A binder at this site has to cover greasy side chains while also satisfying the charges beside them, because burying a charge without a partner is costly. The target, a heavy metal-binding domain-containing protein from Betaproteobacteria, presents such a mixture on a helix next to its hydrophobic N-terminus.

Target sequence: MLLITTPALPEGLVVKKAWSLVSVTQAIQISRKTVAQSLGGLFTGTNDRDEFKEALRDLAAKAPAQANAITGIQSSSTSQQFANGTFLYLTLIGTPVFYEERKE

Starting antibody Fv: VH: EVQLVESGGGLIQPGGSLRLSCSASEFLIFTYPMTWVRQAPGKGLEWVSIIEFFDFTNYADSVKGRFSISRDDSRNTLYLQMNSLRAEDTAVYYCARLKEIFEPGDYSATPEIWGQGTMVTVSS VL: QSALTQPPSASGSPGQSVTISCTGTRSDPKILDYPSWYQQHPGKAPKLIISEVSKRPSGVPARFSGSKSGNRASLTVSGLQTEDEADYYCSSFILSLDQFVFGTGTKVTVL

Modelled complex:
Amino acid sequence: MLLITTPALPEGLVVKKAWSLVSVTQAIQISRKTVAQSLGGLFTGTNDRDEFKEALRDLAAKAPAQANAITGIQSSSTSQQFANGTFLYLTLIGTPVFYEERKE
Amino acid sequence: EVQLVESGGGLIQPGGSLRLSCSASEFLIFTYPMTWVRQAPGKGLEWVSIIEFFDFTNYADSVKGRFSISRDDSRNTLYLQMNSLRAEDTAVYYCARLKEIFEPGDYSATPEIWGQGTMVTVSS
Amino acid sequence: QSALTQPPSASGSPGQSVTISCTGTRSDPKILDYPSWYQQHPGKAPKLIISEVSKRPSGVPARFSGSKSGNRASLTVSGLQTEDEADYYCSSFILSLDQFVFGTGTKVTVL
């Protein structure tokens, strides 16, 4: 599945169908890490299991079976303290589409 | 039809460097995750490296720090840069396109389309 | 050690059935949630013959079937033919590591 942050597809690909946006929110416990280390791991991919990669896979799982891409992916994050630890909430949204290669 | 063709194999001395190429036909290389798998003569299949969406990469422990996977979308080509080569890196190297399996709270992938391989021999 | 273990060889006569096991490491109870199987003839690339336990890709003969029970996946080749003589590998994606693993391989001989 093609996952991109731009609303438009790369040149040579044509949207044939689009669906309503999909979203996921993941809570990431950071009580063993600093906020900087947690954010660094999300964007550098230095962890054995990247929480950002996991969230993108969960976003893809919400897309209709016919979709072969999600466009316009946006992310936001916030931290919240609770009695049992500090949590980073990562939210992803995007638009599922079905694209084909342009003929000619 | 959908095809993958590896190239760049050959004979190299230990400590040398080599870059393998994998050219894709009939699909755009960046629309699928891709992997390298190797097979030493008379041995089984060994996973080497993966490149995923947003160019996330991972490596087998045996090659981590020496090998680098990348792709060039303008040339529709996957690369494996191999540095500090050792005799145990001698193998046929295959590239493969992955089929992804997305399930709620779960994920898997499977090498689905394979190239024919390119031989790398590391010998004095 | 490989996380997926196979017998080194298996054999059968033409028309018989051969079953190949793939045993997953107990340290990963999910290792065989989506196993795949590959056939490899000498000097050729591996070919996907079973994915997701039991799904056959288009063009794979129906005599190839897959199943699983517990930490063991099985490939069965029924109605064995001489062209089925090859090496067979199971494979899985280890989600916790974002890595693939291949089984140790099984050489099938047609007698």
């Amino acid at each position: 599945m093609l996952l991109i942050t731009t609303p438009a597809l790369p040149e040579g690909l044509v949207v044939k169908k689009a669906w309503s946006l999909v979203s996921v929110t993941q809570a990431i416990q950071i009580s063993r890490k600093t906020v900087a280390q947690s954010l660094g791991g999300l964007f550098t991919g230095t962890n054995d299991r990247d929480e950002f990669k996991e969230a993108l896979r969960d976003l893809a799982a919400k897309a209709p079976a016919q979709a072969n891409a999600i466009t316009g992916i946006q992310s936001s994050s916030t931290s919240q303290q609770f009695a049992n630890g500090t949590f980073l909430y990562l939210t992803l949204i995007g638009t599922p589409v079905f694209y084909e290669e342009r003929k000619e | 039809e959908v095809q993958l063709v590896e190239s760049g194999g050959g004979l190299i001395q230990p400590g040398g460097s080599l870059r393998l190429s994998c050219s894709a036909s009939e699909f755009l290389i960046f629309t699928y995750p891709m992997t390298w798998v190797r097979q030493a003569p008379g041995k089984g299949l060994e996973w080497v490296s993966i490149i995923e969406f947003f160019d996330f990469t991972n490596y087998a422990d045996s090659v981590k720090g020496r090998f680098s996977i990348s792709r060039d979308d303008s040339r529709n080509t996957l690369y494996l840069q191999m540095n500090s080569l050792r005799a145990e890196d001698t193998a046929v190297y295959y590239c493969a396109r992955l089929k992804e399996i997305f399930e709620p709270g779960d994920y898997s992938a499977t090498p689905e389309i394979w190239g024919q391989g390119t031989m790398v021999t590391v010998s004095s | 050690q490989s996380a997926l273990t196979q017998p080194p060889s298996a054999s059968g006569s033409p028309g018989q059935s051969v079953t190949i096991s793939c045993t997953g490491t107990r340290s990963d109870p999910k290792i065989l949630d989506y196993p795949s199987w590959y056939q490899q003839h000498p000097g050729k690339a591996p070919k996907l013959i079973i994915s997701e336990v039991s799904k056959r890709p288009s063009g794979v003969p129906a005599r190839f079937s897959g199943s699983k029970s517990g930490n063991r996946a099985s490939l069965t080749v029924s109605g064995l033919q001489t062209e089925d003589e090859a090496d067979y590998y199971c494979s899985s994606f280890i989600l916790s590591l974002d890595q693939f693993v291949f089984g140790t391989g099984t050489k099938v001989t047609v007698l």

All structures here were predicted, and every verdict on binding was computed from their interfaces rather than measured. H: and L: mark the antibody's heavy and light chains, target residues have no prefix, and numbering is sequential along each chain.

In the starting model, H:E52 and L:D98 formed salt bridges with K53 and R57. H:F53, H:F54, H:F56, H:F102 and H:Y107 lay against the helix, while H:F30 and H:T31 covered L2.

Step 1, H:F30M + H:E52V, gave a far poorer predicted binder than the start, with no reliable placement on the target. H:F30 had rested against L2 and P10. Valine cannot replace the salt bridges of H:E52, which is a plausible cause, although the substitutions were not tested separately.

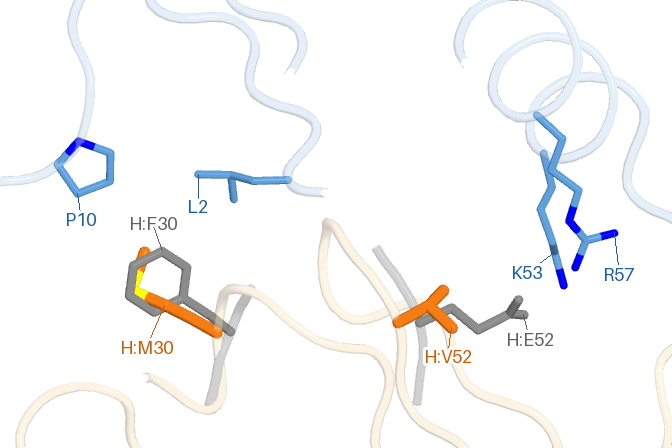
H:F30M + H:E52V overlaid on the earlier pose near L2, P10, K53 and R57, with old side chains gray, new ones orange and target residues blue. Throughout, dashed lines are the polar contacts of just the one model drawn; the text follows the consensus of the predictions, so the two can differ.

Step 2, H:E103R + H:P104I, was expected to help and became the running best. In CDR-H3, proline had only grazed A61, whereas isoleucine settled against A61 and K62. Arginine kept the glutamate's faint contact with A61 and also approached the acidic D58. Added nonpolar contact, a better charge match or both may have outweighed the loss of contacts from H:F54 to T5 and H:F56 to F52.

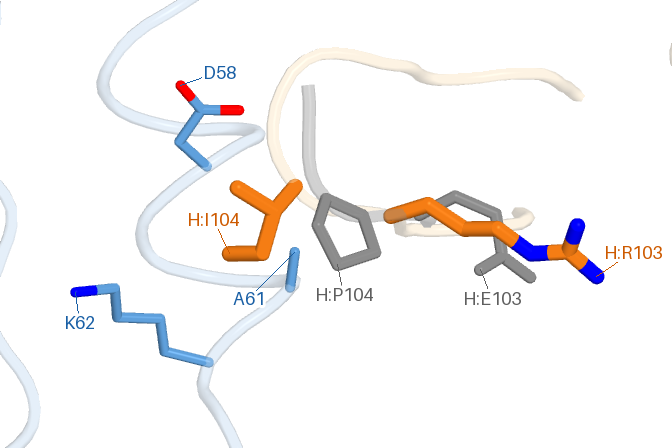
H:E103R + H:P104I beside D58, A61 and K62.

In step 3, H:E52M + L:D98T was expected to hurt badly. Both acidic partners of K53 and R57 became neutral, and no dependable complex emerged, probably because those positive charges were left uncompensated.

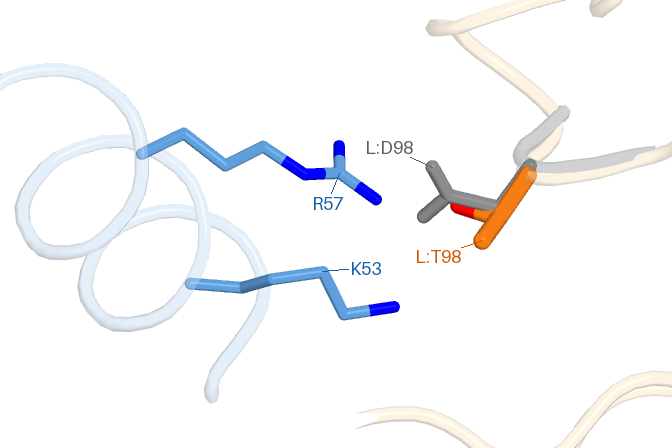
L:D98T overlaid on the earlier pose near K53 and R57.

H:G105H + H:D106Y, step 4, made a much poorer predicted binder whose position was uncertain. The H:G105 backbone had hydrogen-bonded to D58, which H:D106 only brushed. Glycine permits tight turns and close approaches, so a bulky replacement may have disturbed that bond.

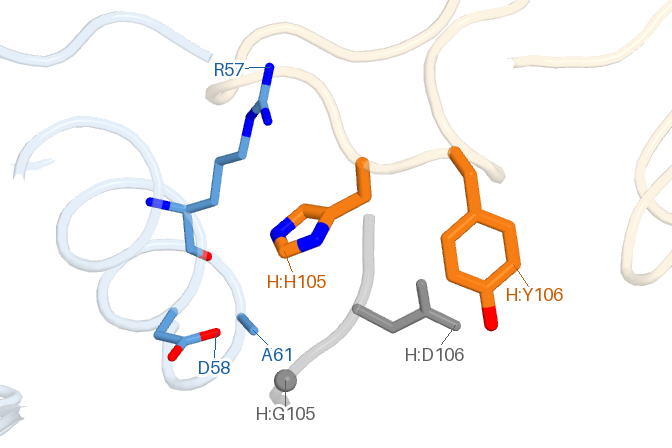
H:G105H + H:D106Y overlaid near R57, D58 and A61.

Step 5 combined H:E26F + H:T31S and was expected to hurt greatly. In CDR-H1, H:E26 had skimmed E101 and H:T31 had leaned on L2. Serine lacks threonine's methyl group, but these modest contacts hardly explain why the variant could not be placed reliably.

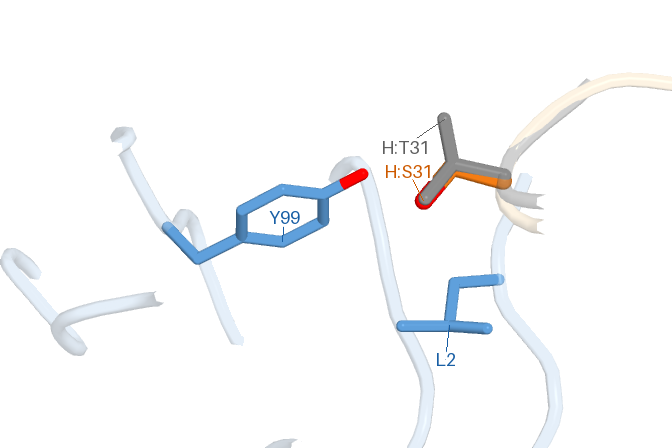
H:T31S overlaid near L2 and Y99.

With H:L28V + H:G105Y, step 6 produced a far poorer predicted binder and no trustworthy geometry. Valine shortened a side chain that had reached L13, while tyrosine added a large ring where the backbone met D58. Either lost reach or crowding could have been responsible.

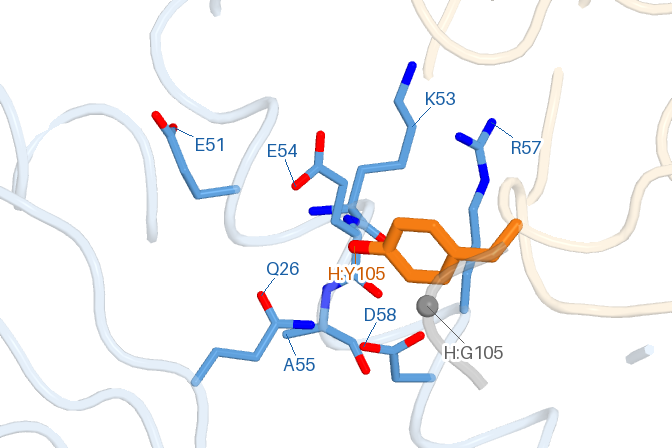
H:G105Y overlaid near E54, R57 and D58.

Step 7, H:F27Y + H:T57K + H:F102E, was expected to hurt. H:Y27 stayed at the fringe of E101, and H:57 had no lasting contact before or after. H:F102 had spanned M1, R57, A60 and A61, but glutamate kept only the alanines, and H:T31 lost L2. This suggests that a broad ring suited the patch better than a carboxylate.

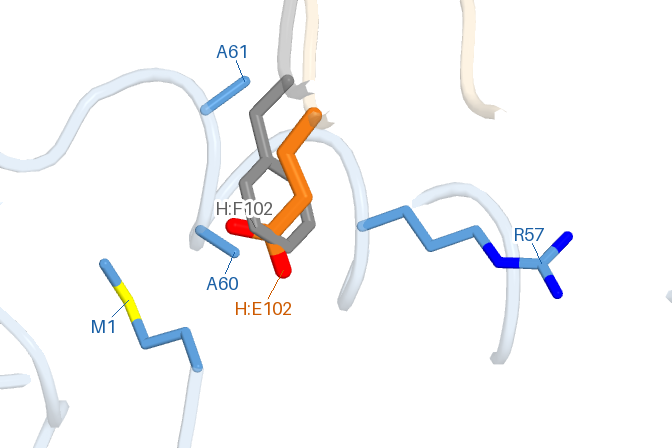
H:F102E beside M1, R57, A60 and A61.

In step 8, H:T31L + H:E52W + H:F102Q yielded a much poorer predicted binder. It altered the side chain against L2, removed an acid from K53 and R57, and took away the ring between M1 and the helix. Without a credible complex, their contributions could not be separated.

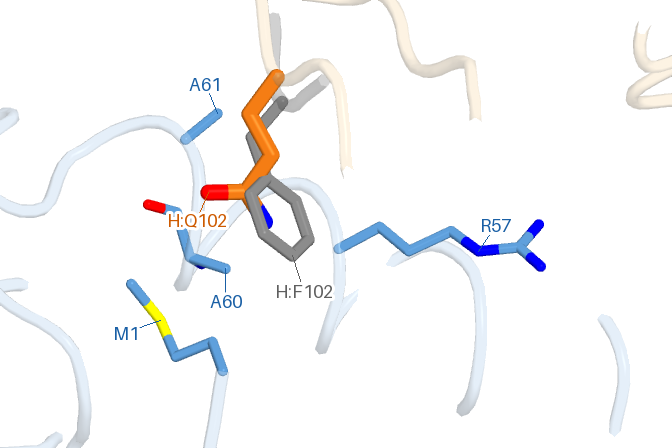
H:F102Q overlaid near M1, R57, A60 and A61.

H:L28G + H:T31N in step 9 was expected to hurt severely, and left the binding mode unresolved. Glycine removed the side chain that had met L13, and asparagine put a more polar group where threonine had met L2. Both plausibly reduced the nonpolar cover provided by CDR-H1.

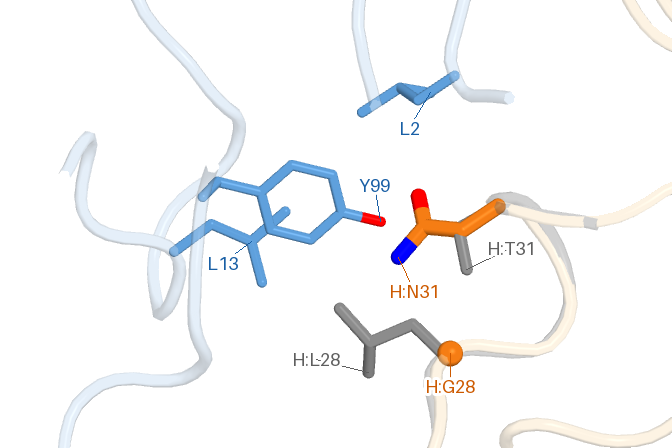
H:L28G + H:T31N overlaid near L2, L13 and Y99.

Step 10, H:F102N + H:Y107E, gave a far poorer predicted binder with no settled orientation. Both original rings had lain against R57. Aromatic faces suit arginine's flat, charged end and its hydrocarbon stem, and an amide and an acid apparently could not stand in for them.

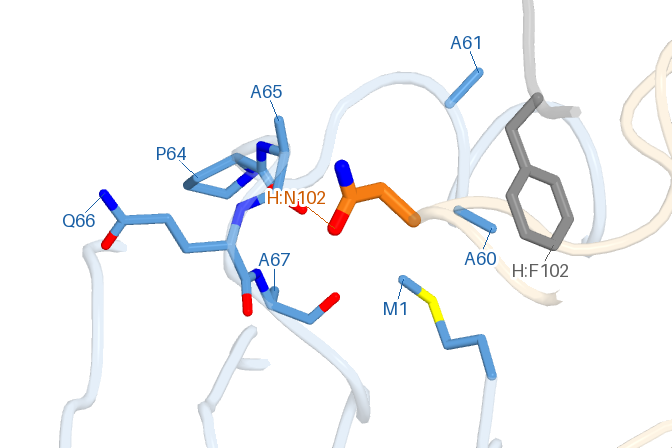
H:F102N overlaid near M1, A60 and A61.

The step 11 pair, H:T57W + L:D98Y, was expected to hurt. Tryptophan, like threonine, found no stable partner. L:Y98 lay against R57 and hydrogen-bonded to it, but the salt bridges to K53 and R57 were gone. Elsewhere, H:I104 gained D58 and H:F54 lost F52. A neutral hydrogen bond seems to have been an inadequate replacement for charge pairing.

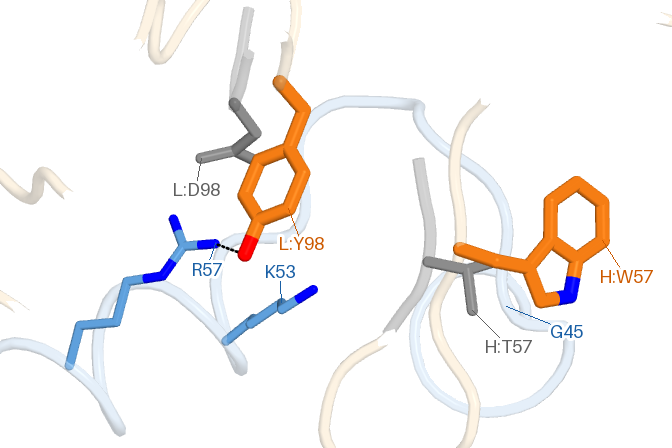
H:T57W + L:D98Y with G45, K53 and R57.

Step 12 added H:F30M + H:F102Y + L:S96T to the step 2 design, giving a better predicted binder and a new running best. H:M30 kept L2 but gave up P10, H:Y102 preserved the ring's contacts with M1, R57, A60 and A61, and L:96 still had no lasting contact. H:L28 gained E101, while H:T31 exchanged its L2 contact for a backbone-to-backbone hydrogen bond with M1 and a hydrogen bond to Y99. That repositioning may explain the gain, but no single substitution can be credited.

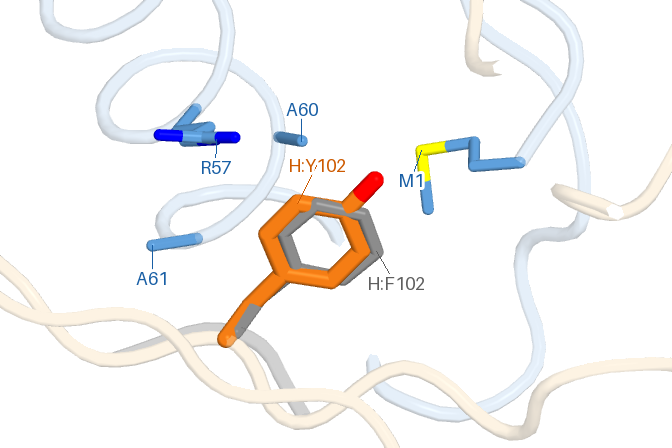
H:F102Y beside M1, R57, A60 and A61.

L:L95Y + L:F100L made step 13 a poorer predicted binder than the running best. In CDR-L3, L:95 only brushed R57 with either side chain, and L:100 never steadily engaged the target. The contacts do not explain this decline.

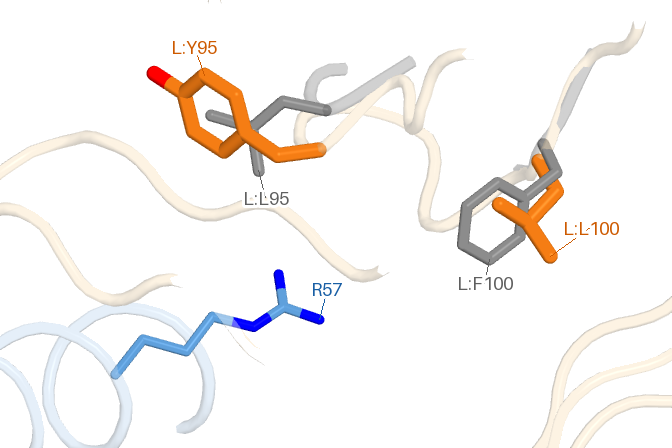
L:L95Y + L:F100L with R57.

Step 14, H:Y102K + H:G105S + L:F93T, was expected to hurt considerably, and no convincing arrangement was found. Lysine replaced a ring beside R57 with a like charge, serine enlarged the glycine bonded to D58, and threonine removed a ring that had grazed R57. Repulsion and loop distortion are both possible causes.

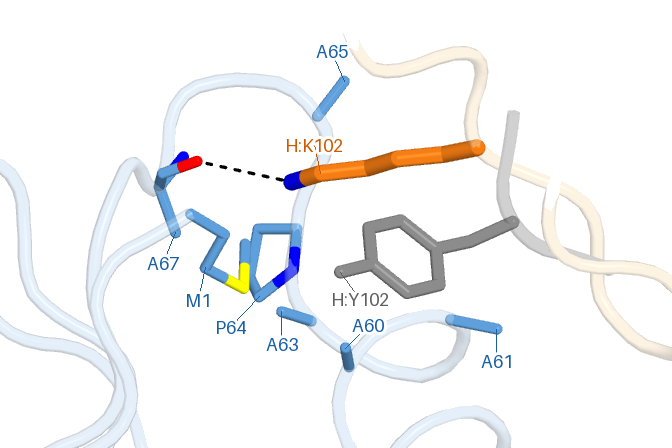
H:Y102K with M1, A60 and A61.

In step 15, H:P33A + L:K30E was expected to help, and both substitutions joined the running best. Neither position held a steady target contact before or after, yet H:F56 gained F52 and L56, and H:I104 gained D58. The effect was presumably indirect: removing proline may have relaxed the neighbouring loops, or the added negative charge may have suited the site's basic residues.

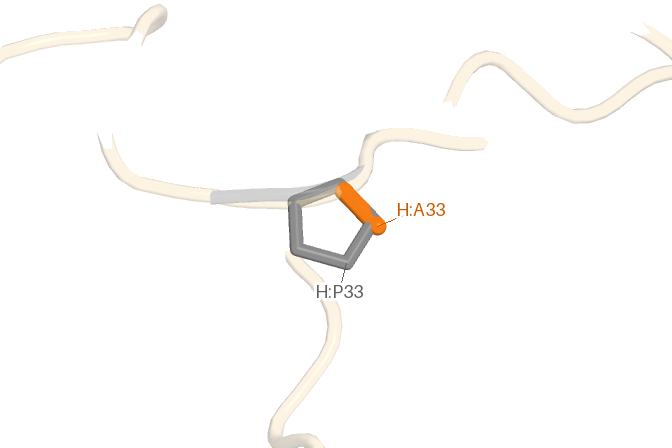
H:P33A, with no target residue near enough to draw.

Step 16, H:M30F + H:Y102Q, resulted in a much poorer predicted binder that lacked a well-defined position. Phenylalanine at H:30 had covered L2 in earlier designs, as methionine did afterwards. Suspicion therefore falls more on losing the H:102 ring against M1 and the helix.

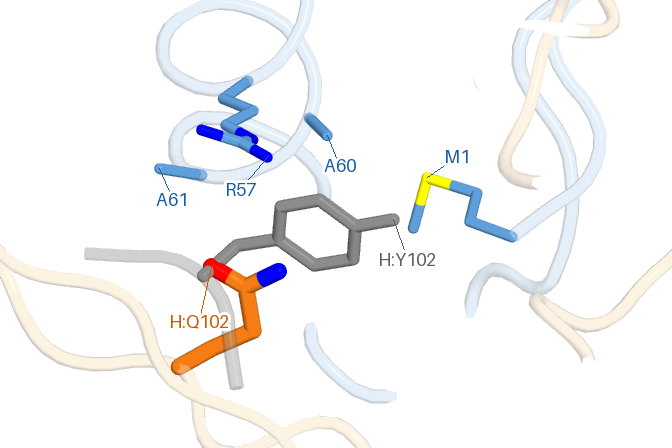
H:Y102Q overlaid near M1, R57, A60 and A61.

H:T31M + H:F56L + H:Y102I, step 17, was expected to hurt sharply and gave no reliable complex. H:T31 had hydrogen-bonded to M1 and Y99, H:F56 had covered F52, K53 and L56, and H:Y102 had bridged M1 and the helix. All the replacements were hydrophobic, suggesting that greasiness alone could not supply the necessary shape and polar contacts.

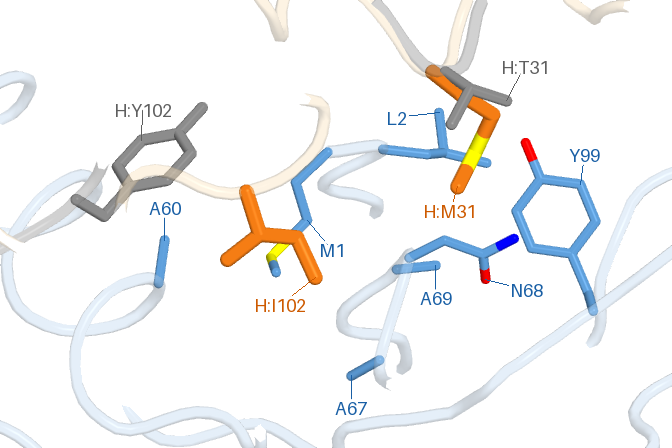
H:T31M + H:Y102I overlaid near M1, L2, A60 and Y99.

The overall best was the step 15 design, carrying H:F30M + H:P33A + H:F102Y + H:E103R + H:P104I + L:K30E + L:S96T. It was a far better predicted binder than the start, although its interface was modelled with only moderate confidence.

Final sequence: VH: EVQLVESGGGLIQPGGSLRLSCSASEFLIMTYAMTWVRQAPGKGLEWVSIIEFFDFTNYADSVKGRFSISRDDSRNTLYLQMNSLRAEDTAVYYCARLKEIYRIGDYSATPEIWGQGTMVTVSS VL: QSALTQPPSASGSPGQSVTISCTGTRSDPEILDYPSWYQQHPGKAPKLIISEVSKRPSGVPARFSGSKSGNRASLTVSGLQTEDEADYYCSSFILTLDQFVFGTGTKVTVL

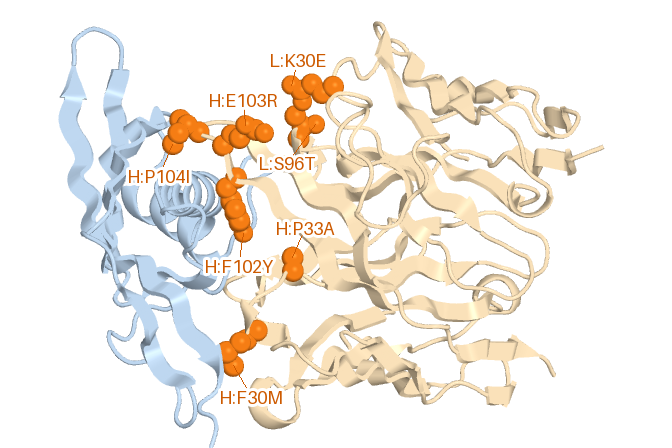
The final complex, with the target pale blue, the binder pale orange and side chains that differ from the start as orange spheres.

The predictions favored acids at H:E52 and L:D98 to pair with K53 and R57, surrounded by aromatic rings. H:F53, H:F54 and H:F56 together covered L3, F52 and L56, H:Y107 met R57, and phenylalanine or tyrosine at H:102 spanned M1 and the helix. They also favored a branched nonpolar H:I104 against A61 and K62, and glycine at H:105 with its backbone bonded to D58. In CDR-H1, the preferred combination was H:L28 against Y99 and E101, a hydrophobic H:30 on L2, and H:T31 hydrogen-bonded to M1 and Y99.

The predictions disfavored designs that neutralized either acid, removed the H:102 ring, enlarged H:G105, shortened H:L28 or replaced H:T31. Because substitutions always came in groups, each preference remains an inference, but every predicted improvement kept the charge pairs and the aromatic cover of the helix.